# Reading a Mixed Surface: Swaps on a Helical Minibinder for a PRC-Barrel Protein

The target is a PRC-barrel domain-containing protein from a Candidatus Saccharibacteria bacterium. Its binding site poses a mixed chemical problem. Greasy side chains (L81, L88, F90, F92, V148, V150) lie close to charged ones (D78, K85, D89, D152), so a binder must bury nonpolar surface without stranding polar groups. The target also offers a strand, around V148 to V150, whose backbone can pair with a strand from the binder.

The binder is a 64-residue minibinder. Its first helix runs along the target's L81 to N91 region, while its C-terminal tail, residues 57 to 64, lies against F90 and the V148 to D152 strand.

Nothing here was measured: the complexes are model-built, and predicted binding was judged by a scoring model from those interfaces.

Each variant is compared with the template, meaning the best design so far. A swap joins the template only if it ranks better.

Target sequence: MLAMHKSFEGMPIMSLQSGGKLGELATPIIDPRKLQIVAYYAEGPRIHEVSVLHTSDIREVGPLGIIVNDADEIMVADDGLVRLKEVLDFNFTLIGKQVVDDQKKKLGKVIDYTIETDGFTIQKLHVSQSIMKNVMTSSLIIGRAQVVQVTDKEIVVRSAAVPETTGLGQLVNPFRRSKGSLAPE

Starting binder sequence: MSSLLLIIKFQAYYMKYQEGSIDESELYEKYKKFAKKYGIDPNKFEEFIDKIKSRQKKGKYAEF

The two are predicted to dock like this:
């Protein structure tokens, strides 16, 4: 299932065991090597220490929120760090990340993205030259397959521009004249 | 509590700042509360942020 990242902001974490709300999703912990959310920070009035929920412990994404087995799935960060430490060392944030093409043209910044909820893989980047979500002057949707590189500073994507067609057609250049008028000798 | 563990715990708020969900003033208020809770110097905000930044891996993370 595809869902927008912003639909997960503040999403309730619900317990199967108790039927109650355990907290809310906060910032995702993204592994930039896989463009995959491996965990979320979890927050709430009963969460007194910095805590995380691994996406592998999410049973379901439902209309009332995300579903986990019980409160034990929300782990204080101290306890589960071996696998998360490597990812946390990237300190990777996707929202606001600069996007450039492979010709170093700046395309804008990530303002949102889509998630495939079966594996929490990031599938599409929403990129804008304006960071105000409701005021967009230029907006691109870039598929995961177009991403060629991720760095600490930027995401590099394949150029979407194809200036010429295959076969006999060509793009019209406003400085070009009819054939023969510029023919060299 | 180790210095590394303190940095990792505060990283949750620093990531919110990087996304633009909170501003620097809000991050500083979070730091003051965090410093009081864990008994660290509330006046060393900039030094603490510099330690978070220095731990971040630099360069290429992935090629597809």
């Amino acid at each position: 299932m595809l869902a927008m990242h912003k639909s997960f902001e503040g999403m309730p974490i619900m317990s199967l065991q108790s039927g109650g709300k355990l907290g809310e999703l906060a910032t995702p912990i993204i592994d930039p090597r896989k463009l995959q959310i491996v965990a979320y920070y979890a927050e709430g009035p009963r969460i007194h220490e910095v805590s995380v929920l691994h996406t592998s412990d999410i049973r379901e994404v439902g209309p009332l929120g995300i579903i986990v087995n019980d409160a034990d799935e929300i782990m204080v960060a101290d306890d589960g760090l071996v696998r998360l430490k490597e990812v946390l060392d990237f300190n990777f944030t996707l929202i606001g990340k600069q996007v450039v093409d492979d010709q170093k043209k700046k395309l804008g910044k990530v303002i949102d993205y889509t998630i495939e909820t079966d594996g929490f893989t990031i599938q599409k980047l929403h990129v804008s030259q304006s960071i105000m979500k409701n005021v967009m002057t230029s907006s691109l949707i870039i598929g995961r397959a177009q991403v060629v590189q991720v760095t600490d500073k930027e995401i590099v994507v394949r150029s979407a521009a194809v200036p010429e067609t295959t076969g006999l057609g060509q793009l019209v250049n406003p400085f070009r004249r009819s054939k023969g008028s510029l023919a060299p000798e | 509590m180790s210095s590394l563990l303190l940095i990792i715990k505060f990283q949750a708020y620093y990531m919110k700042y990087q996304e633009g969900s909170i501003d620097e003033s809000e991050l500083y208020e979070k730091y003051k509360k965090f410093a009081k809770k864990y008994g660290i110097d509330p006046n060393k905000f900039e030094e603490f942020i510099d330690k978070i930044k220095s731990r971040q891996k630099k360069g290429k993370y992935a090629e597809f």

## Y61V

Y61 sits in the binder's short C-terminal strand. Swapping it to valine ranks worse, and the template keeps tyrosine. Y61 lies against the target's P32, F90, F92, V150, T151 and D152, and its side chain hydrogen-bonds to the backbone of F90. V61 keeps the backbone pairing with V150 but touches only P32, F90 and T151. Valine is probably too small to cover this patch.

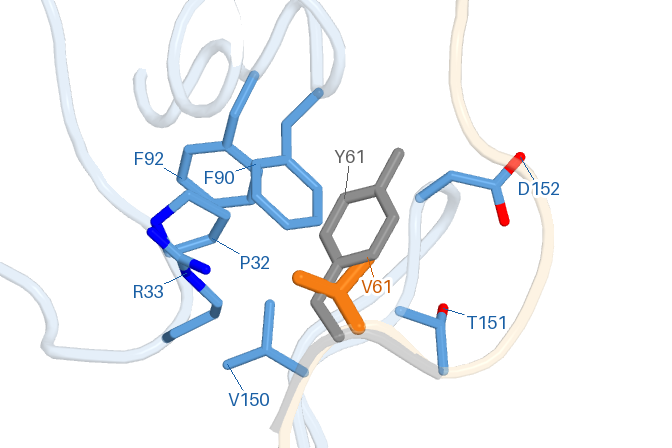
Close-up of Y61V, with the old side chain in gray, the new one in orange and target residues including P32, F90, F92 and V150 in blue. Each close-up shows one of several predicted models, with close polar atoms joined by dashes; only those that persist from model to model count as bonds in the text.

## L4D

L4 is near the start of helix 1, resting on the target's K85. The variant with aspartate here ranks about level with the template, which stays unchanged. D4 makes only slight contact with K85, despite the opposite charges. The likely reading is that L4 contributes little to predicted binding, so little is lost with it.

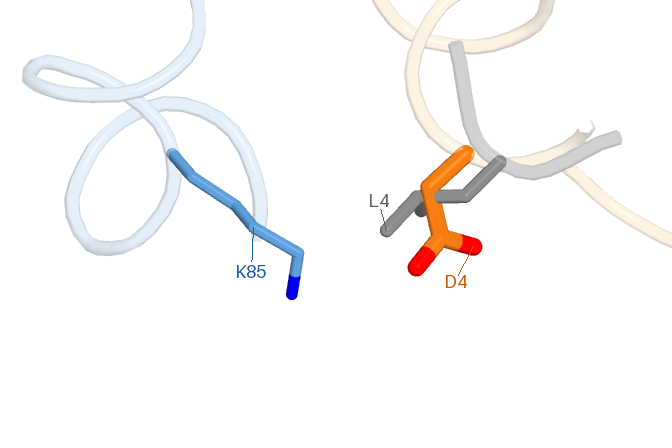
Close-up of L4D beside the target's K85.

## Y61W

Back at the C-terminal strand, tryptophan replaces Y61. This is a poorer predicted binder, and tyrosine stays. W61 touches the same six target residues and keeps the backbone pairing with V150, but the side-chain hydrogen bond to F90's backbone is gone. The contacts explain the drop only in part; the larger side chain may also fit less comfortably.

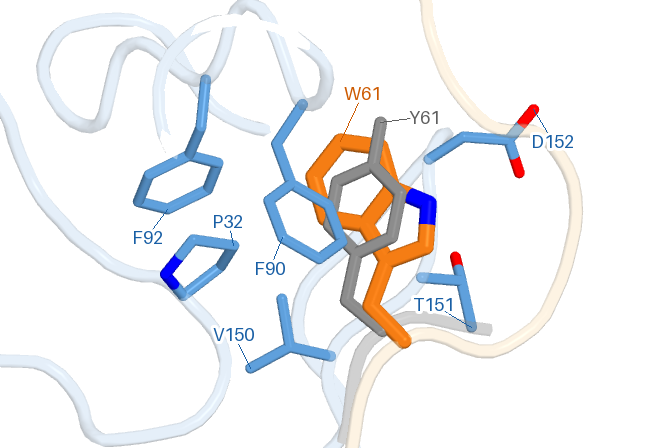
Close-up of Y61W among P32, F90, F92, V150, T151 and D152 of the target.

## K57N

K57 lies in the loop leading to the C-terminal strand, beside the target's D89 and F90. With asparagine there, computed binding goes down, and the swap is not kept. The listed contacts do not show why: N57 still touches both residues and still pairs backbone to backbone with D89. One possibility is that losing lysine's positive charge matters next to the acidic D89.

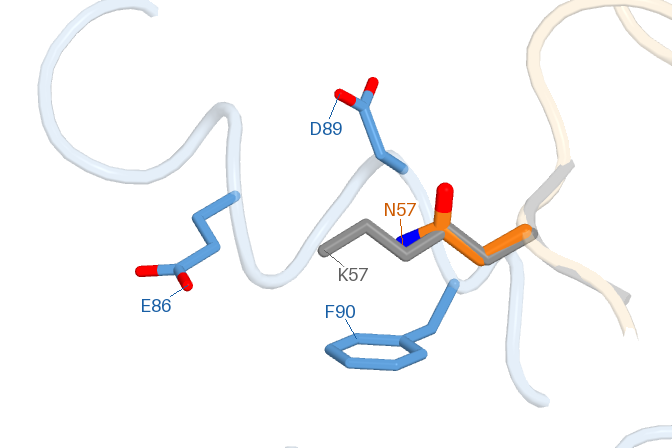
Close-up of K57N near E86, D89 and F90 of the target.

## I8Y

I8 is on the target-facing side of helix 1, against L81. Changing it to tyrosine is predicted to boost binding by a large margin, so Y8 enters the template. The isoleucine reaches only L81. Y8 spreads over L81, K85 and L88, and its side chain hydrogen-bonds to D89. Tyrosine plausibly suits this spot because it pairs a broad aromatic ring with a polar hydroxyl, where the target sets leucines beside an acid.

The gain comes despite two losses nearby: the side-chain hydrogen bonds from Q11 to N91 and from Y61 to the backbone of F90.

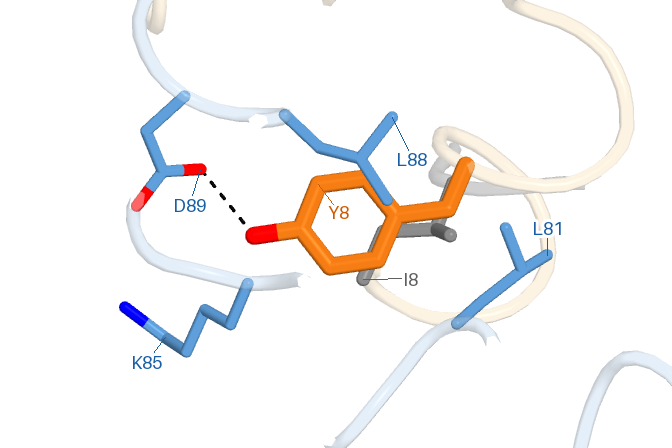
Close-up of I8Y with the target's L81, K85, L88 and D89.

## L5M

Next to L4 on helix 1, L5 touches the target's D78 and L81. Methionine in its place leaves the ranking about where it was, and the template keeps leucine. M5 meets the same two residues. Both side chains are nonpolar and similar in bulk, which probably accounts for the even result.

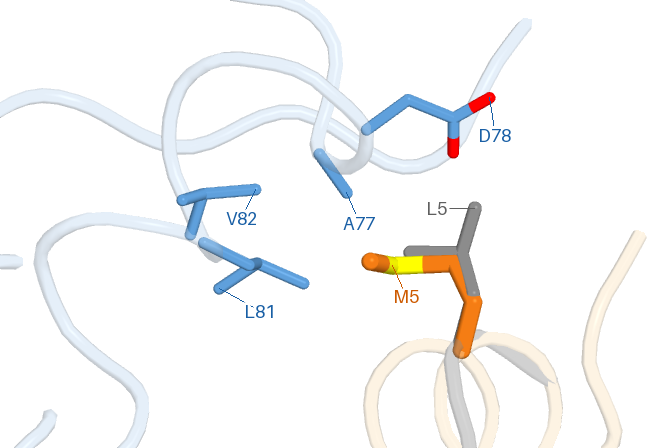
Close-up of L5M near A77, D78, L81 and V82 of the target.

## K37R

K37, on helix 2, uses its side chain to hydrogen-bond to the backbone of the target's H48. The arginine variant ranks about the same, so lysine remains. R37 keeps that bond and adds a salt bridge with E49, yet the extra contact brings no clear computed benefit. Perhaps this pairing is too exposed to water to count for much.

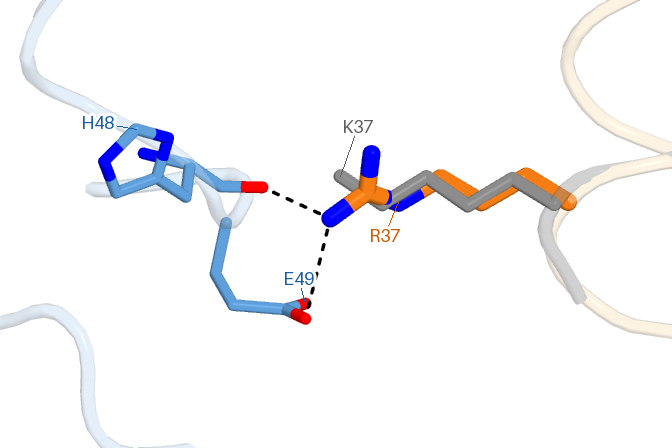
Close-up of K37R beside H48 and E49 of the target.

## F64H

F64 is the binder's last residue, touching L35, V147 and V148 of the target. Histidine here gives no clear change in predicted binding, and phenylalanine is retained. H64 lets go of L35 and V147 but still touches V148 and keeps the backbone pairing with it. That shared backbone link may be why the swap is tolerated.

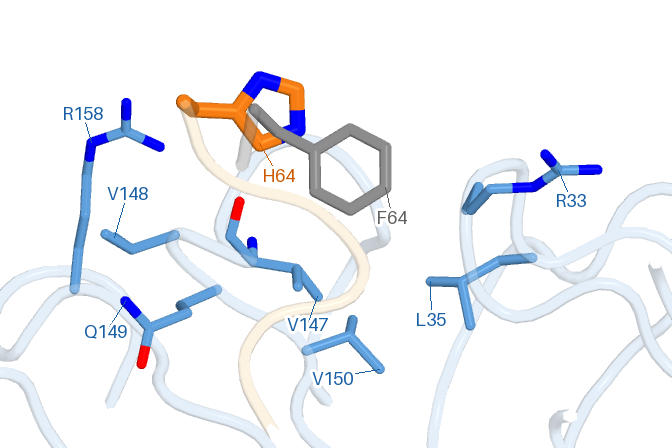
Close-up of F64H around L35, V147 and V148 of the target.

## M15L

M15 lies midway along helix 1, against the target's T27 and T93. Leucine ranks on a par with it and is not carried forward. L15 holds on to T27 and trades T93 for N91. Around it, Q11 and Q18 gain hydrogen bonds to N91, while K16 loses its salt bridge with E43. These shifts may roughly cancel.

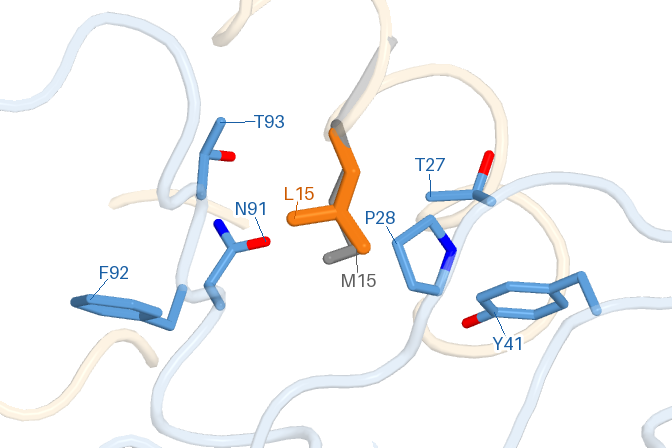
Close-up of M15L near T27, N91 and T93 of the target.

## Y61D

Here aspartate takes the place of Y61. It ranks far worse, and the template is unchanged. D61 loses all of the tyrosine's packing and the backbone pairing with V150, leaving only faint contact with V148 and Q149. The tail also shifts: K60 now pairs with V150, and G59 loses its bonds to D152. A small, negatively charged side chain is a poor match for a greasy patch that has an acid, D152, at its edge.

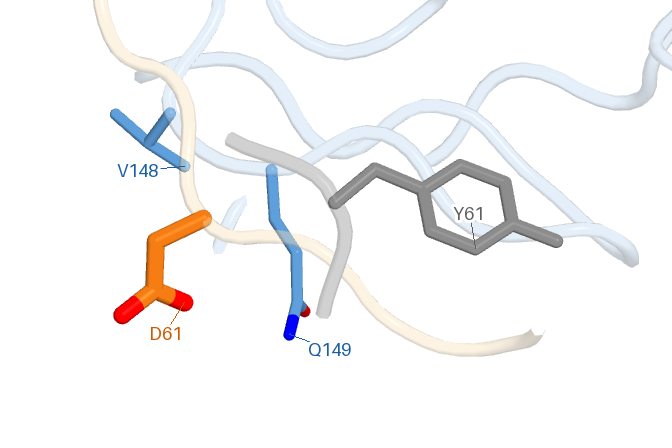
Close-up of Y61D near V148 and Q149 of the target, with the old binder laid onto the new pose.

## A62W

A62 follows Y61 in the strand, touching the target's R33 and pairing backbone to backbone with V150. Tryptophan at this position is predicted to diminish binding, so alanine stays. W62 gathers more contacts, reaching R33, L35, R144, V147 and V150, and keeps the backbone pairing. More contact evidently does not guarantee a better ranking; so large a side chain may be crowded here.

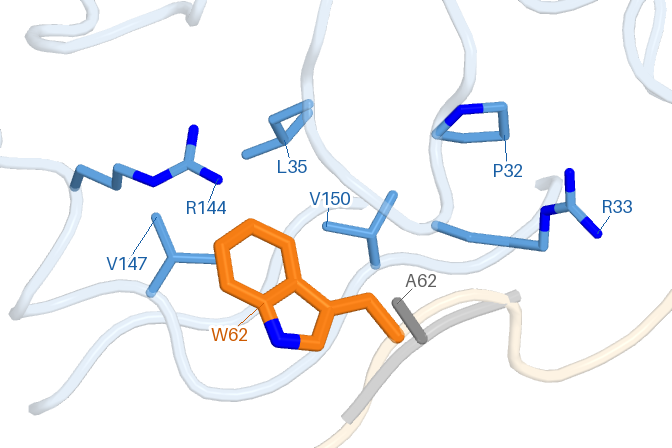
Close-up of A62W among R33, L35, R144, V147 and V150 of the target.

## Y61V on the Y8 template

Valine is tried at position 61 again, now with Y8 in place. It ranks worse here too, and is dropped. V61 keeps P32, F90, V150 and T151 along with the backbone pairing, but loses F92 and D152. In this template Y61 had no hydrogen bond to F90's backbone, so losing one cannot be the reason. The missing aromatic bulk remains the likelier cause.

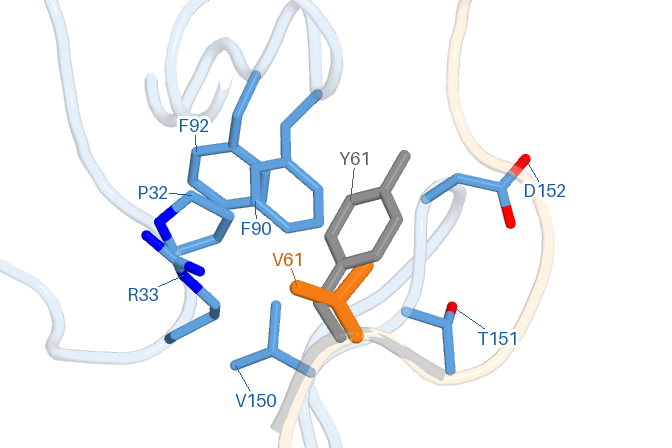
Close-up of Y61V on the Y8 template, with P32, F90, F92, V150 and D152 of the target.

## Y8L

This variant puts leucine where the template has Y8. Predicted binding falls sharply, and tyrosine is kept. L8 still covers L81 and L88 but gives up K85 and the hydrogen bond to D89. Since leucine is itself nonpolar, grease alone seems insufficient; the ring, the hydroxyl or both appear to matter.

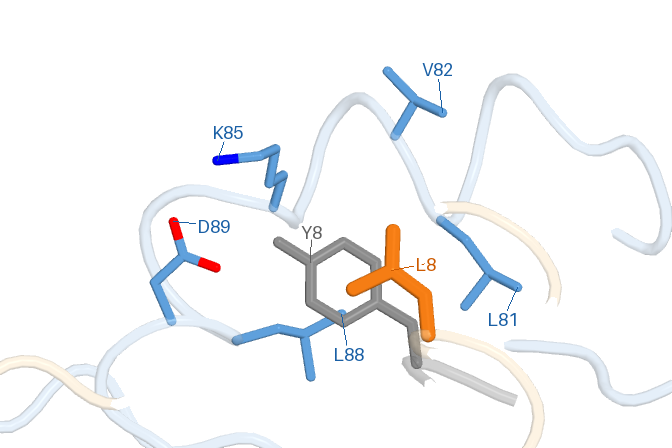
Close-up of Y8L with the target's L81, K85, L88 and D89.

## K37N

Position 37 on helix 2 now receives asparagine. The result is about even, and lysine stays. N37 has no steady contact with the target, so the bond to H48's backbone disappears at no clear computed cost. Together with K37R, this suggests that position 37 has little influence on the prediction.

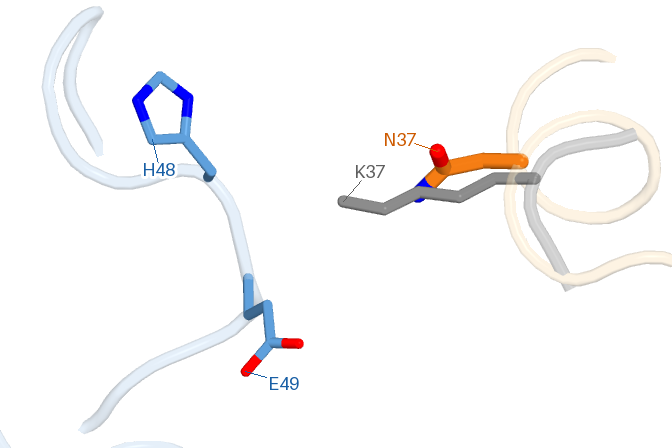
Close-up of K37N near H48 and E49 of the target.

## A12P

A12, on helix 1, touches the target's Y41, and its backbone hydrogen-bonds to T27. Proline there ranks about the same and is not adopted. P12 still touches Y41 but loses the T27 bond, and K16 loses its salt bridge with E43. Proline is usually awkward within a helix, and the contacts do not explain why the prediction tolerates it.

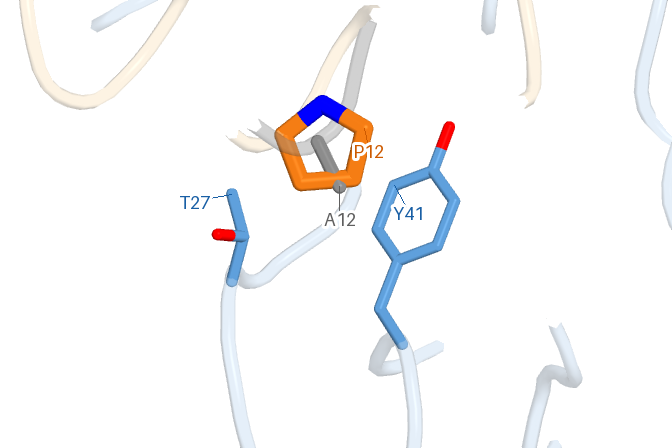
Close-up of A12P beside T27 and Y41 of the target.

## A62L

Leucine, intermediate in size between alanine and tryptophan, goes in at position 62. It ranks level with the template, which keeps alanine. L62 adds L35 and V150 to the existing contact with R33, while F64 gives up L35. The partial exchange of one greasy contact for another may explain why nothing is gained.

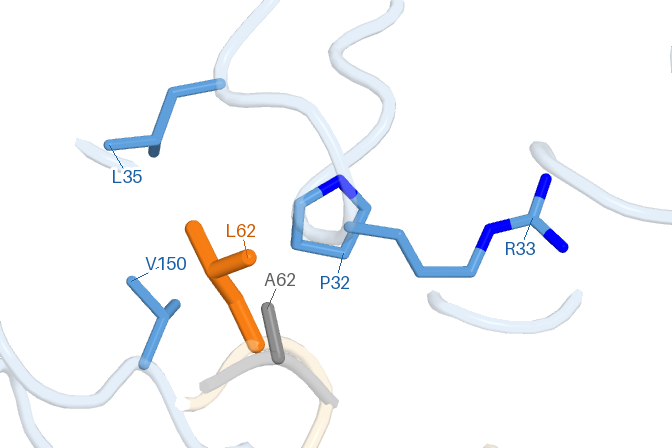
Close-up of A62L near P32, R33, L35 and V150 of the target.

## Q11L

Q11 is one helical turn beyond Y8. Its side chain hydrogen-bonds to the backbone of the target's L88, and it also touches N91. Swapping in leucine gives a better predicted binder, and L11 joins the template. L11 gives up that bond and the N91 contact to pack against L88. A nonpolar side chain probably suits this leucine better than an amide does. Nearby, M15 picks up N91, and Y61 regains its bond to F90's backbone.

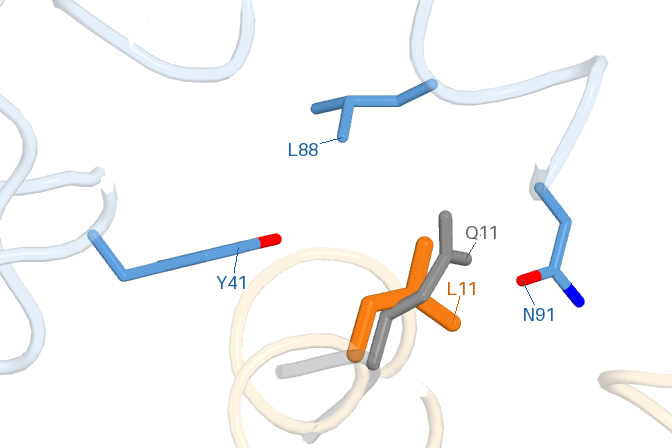
Close-up of Q11L with Y41, L88 and N91 of the target.

## Y61F

Phenylalanine replaces Y61, removing only the hydroxyl. The variant ranks about the same, so tyrosine stays. F61 keeps all six packing contacts and the backbone pairing with V150, losing only the side-chain bond to F90's backbone. The ring therefore seems to matter more than the hydroxyl here.

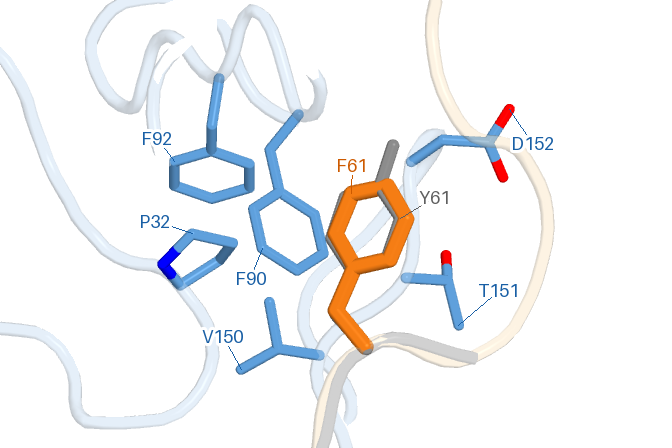
Close-up of Y61F among P32, F90, F92, V150, T151 and D152 of the target.

## The best design

The best design overall is the starting binder with I8Y + Q11L, and it ranks far better than the start.

Final binder sequence: MSSLLLIYKFLAYYMKYQEGSIDESELYEKYKKFAKKYGIDPNKFEEFIDKIKSRQKKGKYAEF

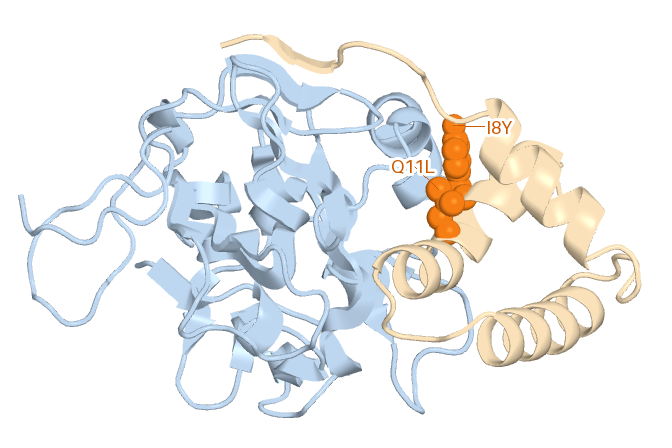
The whole final complex, with the target in pale blue, the binder in pale orange and the side chains that differ from the start as orange spheres.

## What this target wants from a binder

The predictions favor two anchors. At position 8, facing L81, K85, L88 and D89, they favor tyrosine over isoleucine and leucine: an aromatic ring that also carries a polar group. At position 61, over P32, F90, F92 and V150, they favor a tyrosine-sized ring. Phenylalanine serves about as well, valine and tryptophan do worse, and aspartate does far worse.

Position 11, facing L88, favors leucine over glutamine, though that rests on a single comparison. Lysine looks preferable to asparagine at position 57 beside D89, for reasons the contacts leave open. Position 62 accepts alanine or leucine, but tryptophan appears too large.

Positions 4, 5, 12, 15, 37 and 64 tolerated the few swaps tried, so they look like less promising places to seek large gains. The predictions advise against putting an acid into the greasy patch under residue 61, and against counting contacts as if each one helped.